A nanobody against an actinomycete DUF4253 protein

The starting design was a 117-residue nanobody, modelled with all three CDRs against a DUF4253 domain-containing protein from Actinomycetes. The structures and binding outcomes described here were all predicted by computer, and none was measured.

Target sequence: TPVGRWPCAAAARVARALVAHGTLRRPRVALVPAARSAGIPAAIGWTGTLASGAETEGYDSVLHSWEERFGTRVVALEPDVLHLSVPEPPRTAAQALPVAAEHYAFCPSVVRQGAGSLARYAREWLTGRSLWSFWWE

Starting nanobody: EVQLVESGGGLVQPGGSLRLSCVGSGRTFIYYSLGWYRQAPGQEPEFLARIAFFRRTDYADSVKGRFTISRDLAKSTVYLQMDYLKPEDTAVYYCNAYDEQDLTEAWGQGTQVTVSS

A model of the two together, with the target as the first chain:
């Protein structure tokens, strides 16, 4: 069942914010035939997870799981960056901690280079945060 | 709310270098896109450099190749390394922190850089 309009509205709000500040350099809009937002990177052959030598396999399954659990939508892709809108983020640090572990497995860079620990990442980057961003170096 | 304090400005000869620092307090920098701007008397503020919260750096064409932005999240500090300075780089330099989710900004008080013989 498709997710209702609330996740789409959240995705639009996040996209507008990223454009307004200039975070997305010369953004372009793409129309992608995909059954779900989670399938968009694979549908366009995105290889951003290879930027640091990481394997590309399995990321679409992770995106699918997050879409079902948190209503996430792919908002923007850059060569080595992925931005997701998150209308239903974890609301407490305790709820966020398992998700932080998923983020670490998916993209170790955001935990290692940012917060330095899963607990700090969960508390400061995930709890109540409606934008998740990932970068592979 | 994050509060920002710049330092490292001063007088330098043409061709010289300076490193500006901007220390944040109150909140971790991990949530912020961090930037440097400058303003000379009678001029509009000029964007110089930004480091996005996801690490990508952007530079104004006027300083590309001469200025380098970096950050140290453990020290809550953002830096601007300025090399090959010219008299036209004379200005008050400001650091900026911007939270993309709630569109809030914080600015430092500014630090004077003067490039003169």
């Amino acid at each position: 069942t498709p997710v209702g309009r609330w996740p789409c509205a959240a995705a639009a709000r996040v996209a507008r914010a990223l454009v307004a500040h200039g975070t997305l350099r010369r953004p372009r809009v793409a129309l992608v035939p995909a059954a779900r937002s989670a399938g968009i990177p694979a549908a366009i052959g995105w290889t951003g997870t290879l930027a640091s030598g990481a394997e590309t396999e399995g990321y679409d399954s992770v995106l699918h799981s997050w879409e079902e659990r948190f209503g996430t939508r792919v908002v923007a892709l850059e060569p080595d960056v992925l931005h997701l809108s998150v209308p239903e983020p974890p609301r407490t640090a305790a709820q966020a901690l398992p998700v932080a572990a998923e983020h670490y497995a998916f993209c170790p860079s955001v935990v290692r280079q940012g917060a330095g620990s899963l607990a700090r990442y969960a508390r400061e980057w995930l709890t109540g945060r409606s934008l998740w961003s990932f970068w592979w170096e | 709310e994050v509060q920002l304090v710049e330092s490292g400005g001063g007088l330098v000869q043409p061709g010289g270098s300076l490193r500006l620092s901007c220390v944040g307090s109150g909140r971790t920098f991990i949530y912020y896109s961090l930037g440097w701007y400058r303003q000379a008397p009678g001029q509009e503020p000029e964007f110089l450099a930004r480091i996005a919260f996801f690490r990508r750096t952007d530079y104004a064409d006027s300083v590309k190749g001469r200025f380098t932005i970096s950050r140290d999240l453990a020290k809550s500090t953002v830096y601007l390394q300025m090399d090959y300075l010219k008299p036209e780089d004379t200005a008050v330099y400001y650091c900026n922190a911007y939270d993309e989710q709630d569109l809030t900004e914080a600015w430092g008080q500014g630090t004077q850089v003067t490039v003169s013989s």

Numbering runs sequentially along each chain, without an antibody scheme. In CDR1, I30 and Y31 lay against the target's helical W125. CDR2 covered the target's strands around V81, H83 and W135 and formed salt bridges to its R25, E78 and E137. CDR3 reached the target's helix at A17 and H21 and its loop at R129 and S130.

1. The first trial combined Y31S and R56L. Y31 had rested against the target's W125 and R129, while R56 hydrogen-bonded to the backbone of target T23 and formed a salt bridge with E78. The pair was likely a setback for predicted binding, and the starting sequence remained the working design. The variant could not be placed reliably. Leucine cannot make arginine's polar bonds, but either mutation could have been responsible.

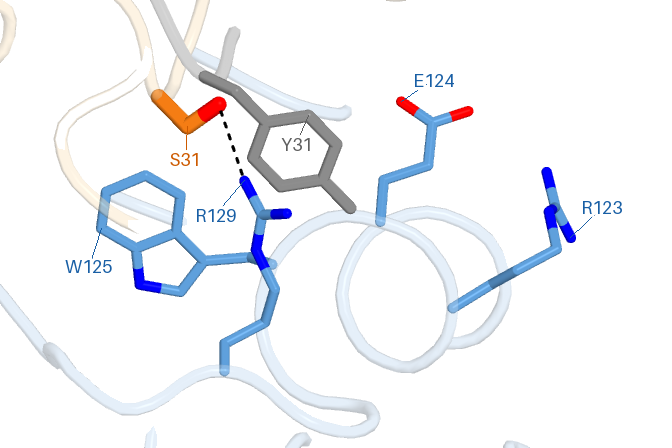
Y31S near target E124, W125 and R129, with the old side chain gray, the new one orange and target residues blue. In every panel, a dashed line is a polar contact in that particular model; only those that persist from model to model count as bonds in the text.

2. T28M changed a CDR1 threonine that only grazed the target's R120 and E124. Once it was introduced, the predicted interaction stayed about the same, and T28 was kept. Methionine lay against both residues and reached target A115, but contact at this edge of the site apparently added little.

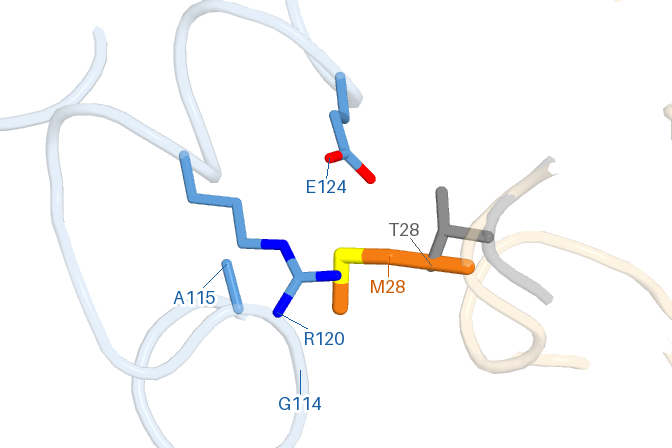
T28M with target G114, A115, R120 and E124.

3. D58Y replaced the CDR2 aspartate that paired with the target's R25. It was expected to leave the complex about as strong as before, and was not adopted. Tyrosine leaned on R25 and hydrogen-bonded to the target's T23 backbone, while binder R56 lost its own bond there. The gains and losses may have cancelled.

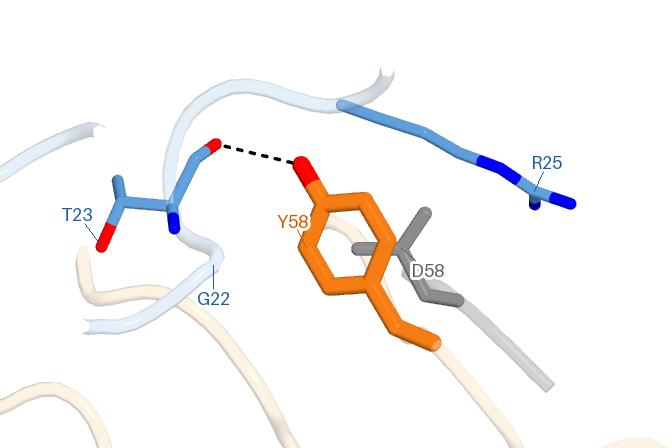
D58Y with target G22, T23 and R25.

4. F53H and R55G came together in CDR2. F53 had contacted the target's W125 and S133, and R55 had lain on W135 with a salt bridge to E137. This form was predicted to outperform the working design and took its place. Histidine kept the W125 contact and added a hydrogen bond to S133, while glycine only brushed target Q113 and W135. Nearby, binder F54 gained contact with target S133, and binder R56 with V81. A polar ring may suit the serine, and glycine may let the loop settle, but neither mutation was tested alone.

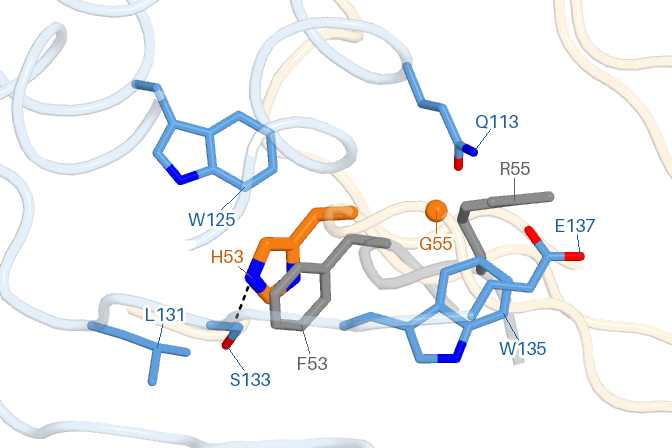
F53H and R55G with target Q113, W125, S133, W135 and E137.

5. Y98I and D99V altered CDR3, where Y98 lay against the target's H21 and D99 paired with its R129. With both made, the binder was predicted to bind far worse, and they were discarded. No dependable pose emerged. An aromatic contact and a charge pair had been removed together, so their separate costs were unknown.

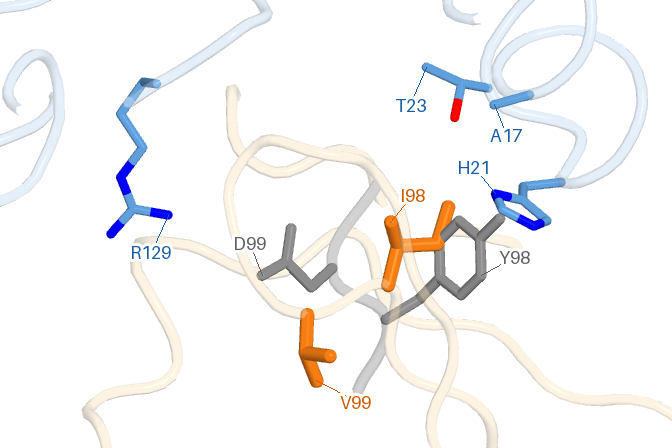
Y98I and D99V with target A17, H21, T23 and R129.

6. R56F was paired with Q101L. Besides its bonds to target T23 and E78, R56 now touched V81 and W135. Q101 hydrogen-bonded to the target's G128 and S130 backbone and to the S130 side chain. With these mutations, modelled binding weakened sharply, and the working design stood. The binder's position became uncertain, plausibly because neither hydrophobic replacement could supply those hydrogen bonds.

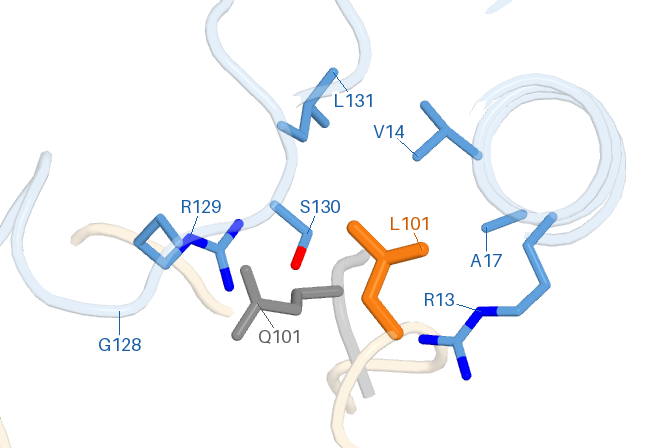
Q101L with target A17, G128, R129, S130 and L131.

7. F54M replaced a CDR2 ring seated among the target's T23, V81, H83, S133 and W135. It was likely a major setback for predicted binding, so F54 stayed. The pose shifted, and methionine held on to T23, V81 and W135 but lost H83 and S133. A flexible chain probably could not fill this patch as a broad, rigid ring did.

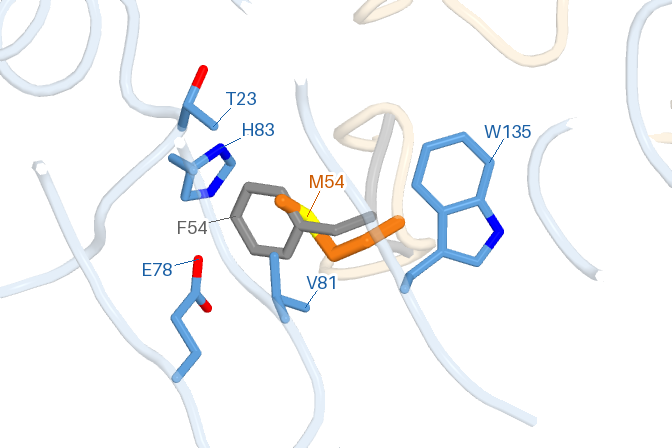
F54M with target T23, V81, H83 and W135, the old binder laid onto the new pose.

8. G55L put a side chain where glycine had scarcely met the target's Q113 and W135. Once it was introduced, the computed interaction weakened, and glycine was retained. Leucine made fuller contact with both residues, but binder H53 lost target W125 and binder R56 lost V81. Bulk here seemed to unsettle its neighbours, consistent with arginine having been dispensable.

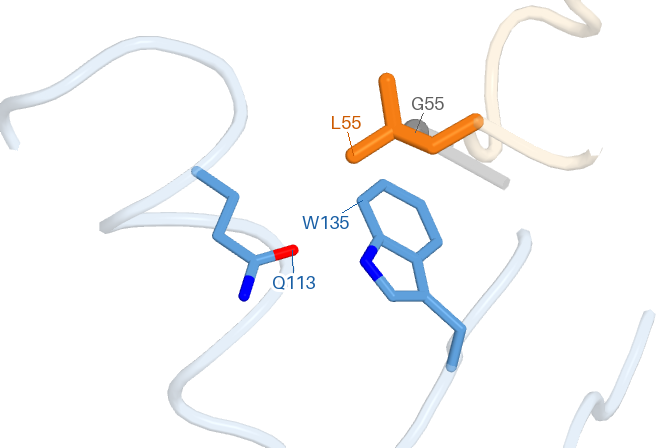
G55L with target Q113 and W135.

9. T28F came with R56M. In the working design, T28 hydrogen-bonded to the target's E124, and R56 still linked target T23 and E78. The pair was expected to weaken the complex greatly and was dropped. No trustworthy arrangement was found. Methionine has much of arginine's reach but lacks its charged tip, which made R56M a suspect, although T28F could have contributed.

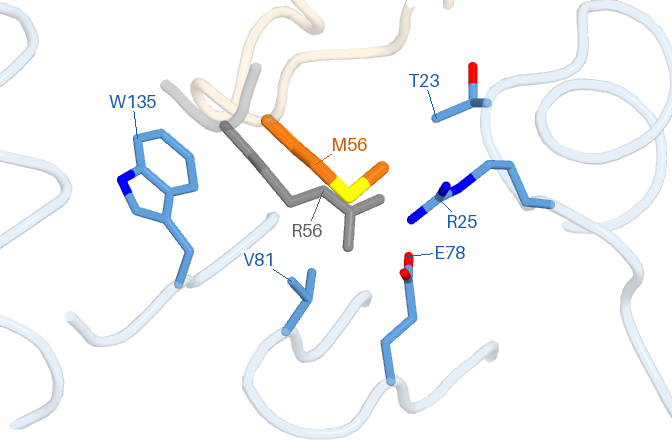
R56M with target T23, R25, E78, V81 and W135.

10. Y31T shortened a CDR1 residue whose ring by now rested only on the target's R129. This form performed better than the working design in the prediction and was carried forward. Threonine tucked against target E124 and W125, and binder H53 gained target L131, though binder I30 lost contacts. A compact side chain may fit better beside this helix. The setback in trial 1 did not contradict that, since serine had come with R56L.

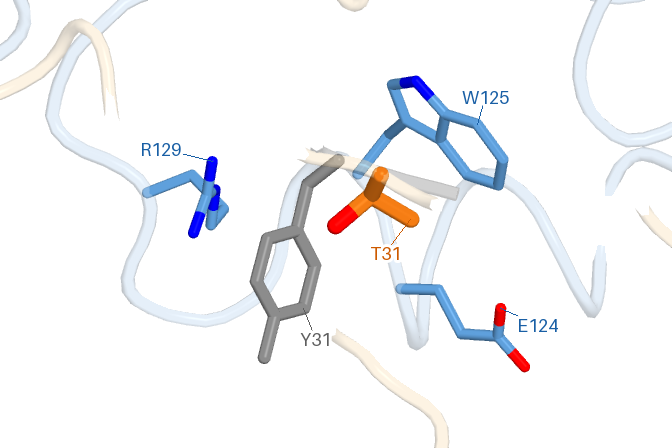
Y31T with target E124, W125 and R129.

11. R50F and D58S changed CDR2. R50 had hydrogen-bonded to the backbone of the target's H21 and G22, and D58 paired with its R25. With both made, the binder was expected to bind much worse, and neither was kept. Phenylalanine lay against H21 and T23 without those bonds, serine hardly reached R25, and binder R56 lost its T23 hydrogen bond. Eroding this polar network was the probable cause, though the mutations' shares could not be separated.

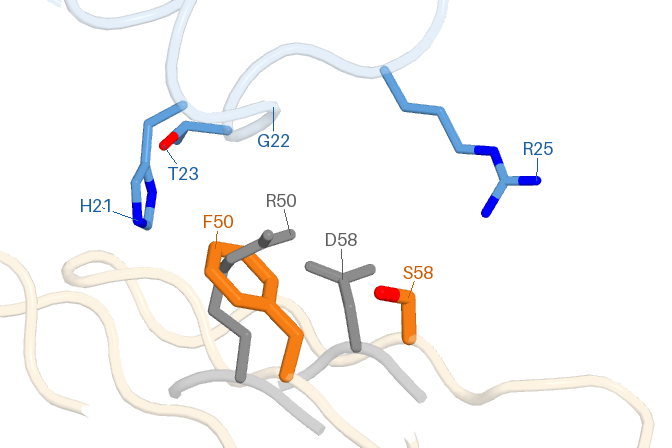
R50F and D58S with target H21, G22, T23 and R25.

12. R56W stood alone. The arginine was still bonded to the target's T23 and E78, and lay against W135 and the like-charged R25. With tryptophan introduced, predicted binding fell steeply, so R56 stayed. The model gave no credible placement. This isolated position 56 and suggested that arginine's polar bonds outweighed any repulsion from R25, though tryptophan's bulk may also have hurt.

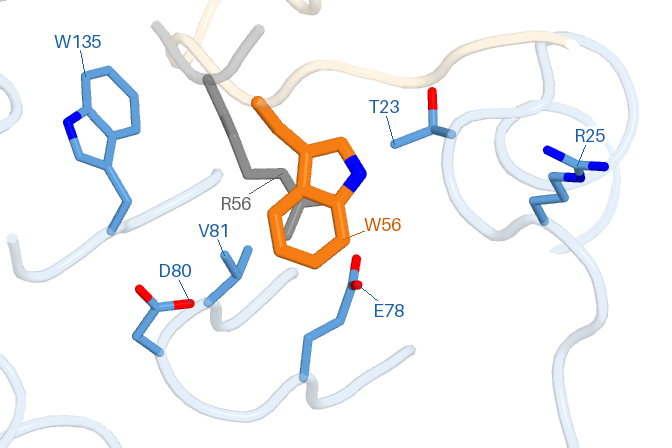
R56W with target T23, R25, E78, V81 and W135.

13. R50L replaced the arginine bonded to the target's H21 and G22 backbone. It was likely a setback for modelled binding and was not taken up. Leucine only skimmed H21, and binder H53 lost target L131. As with phenylalanine earlier, a nonpolar side chain probably could not substitute for hydrogen bonds to backbone carbonyls at the end of the target's helix.

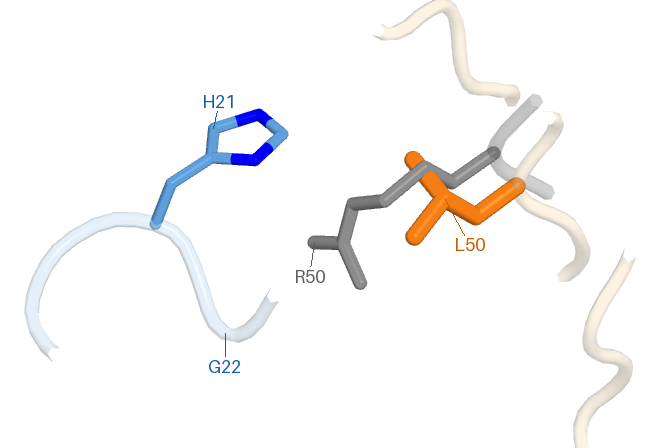
R50L with target H21 and G22.

14. Y32Q was combined with R56D. Y32 had only a glancing contact with the target's R129, while R56 held target T23 and E78. Once both were introduced, the predicted interaction weakened greatly, and the working design was unchanged. The pose was unresolved. Aspartate would bring a short, negative side chain toward E78, a plausible penalty, but an effect of Y32Q could not be excluded.

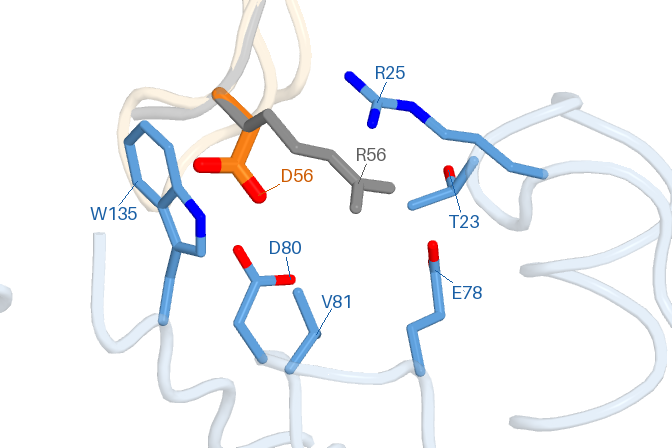
R56D with target T23, R25, E78, V81 and W135, the variant laid onto the earlier design's pose.

15. E100F replaced a CDR3 glutamate that touched the target's L18 and hydrogen-bonded to its T23. It was expected to strengthen the complex and became the working design. The pose shifted, and the ring settled against target A17, L18 and L131, while binder I30 regained target E124 and W125. Covering this hydrophobic patch between helix and strand probably repaid the lost hydrogen bond.

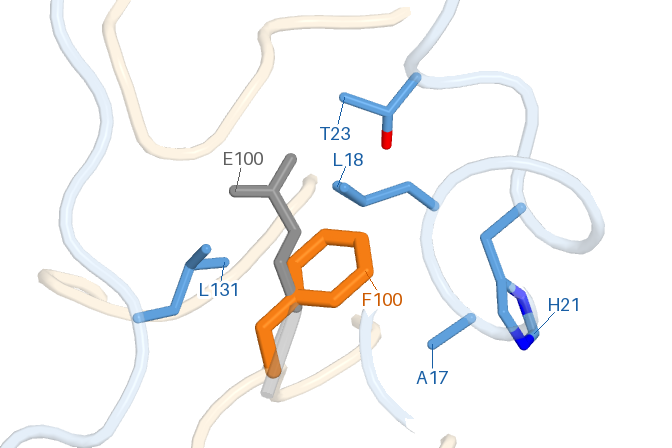
E100F with target A17, L18, H21, T23 and L131.

The best design overall carried Y31T, F53H, R55G and E100F. Its interface was modelled with confidence, and it was predicted to bind far better than the start.

Final nanobody: EVQLVESGGGLVQPGGSLRLSCVGSGRTFITYSLGWYRQAPGQEPEFLARIAHFGRTDYADSVKGRFTISRDLAKSTVYLQMDYLKPEDTAVYYCNAYDFQDLTEAWGQGTQVTVSS

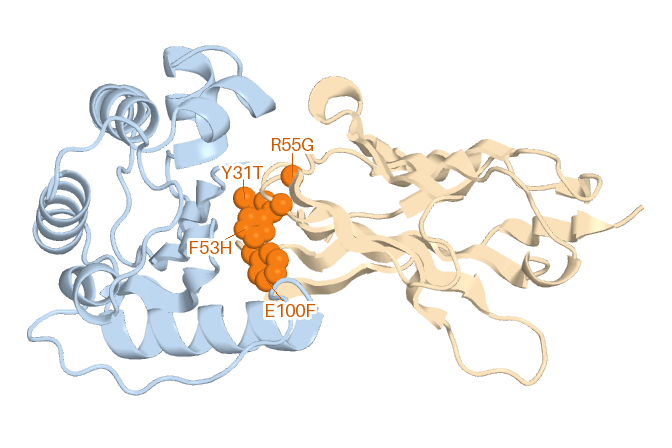
The whole final complex, with the target pale blue, the binder pale orange and side chains that differ from the start as orange spheres.

For this target, the predictions favored phenylalanine at binder position 54, over the target's V81, H83 and W135, and at 100, over its A17, L18 and L131. They also favored arginine at 56, linking the target's T23 backbone and E78, and at 50, bonding to its H21 and G22 backbone. Compact threonine suited 31, and histidine at 53 with glycine at 55 was favored as a pair. Y98, D99 and Q101 seemed worth keeping, though they were changed only in combinations. Position 28 tolerated methionine, and 58 took either aspartate or tyrosine against target R25. The predictions argued against leucine's bulk at 55, a flexible chain at 54, hydrophobic residues at 50 and, most consistently, giving up the arginine at 56.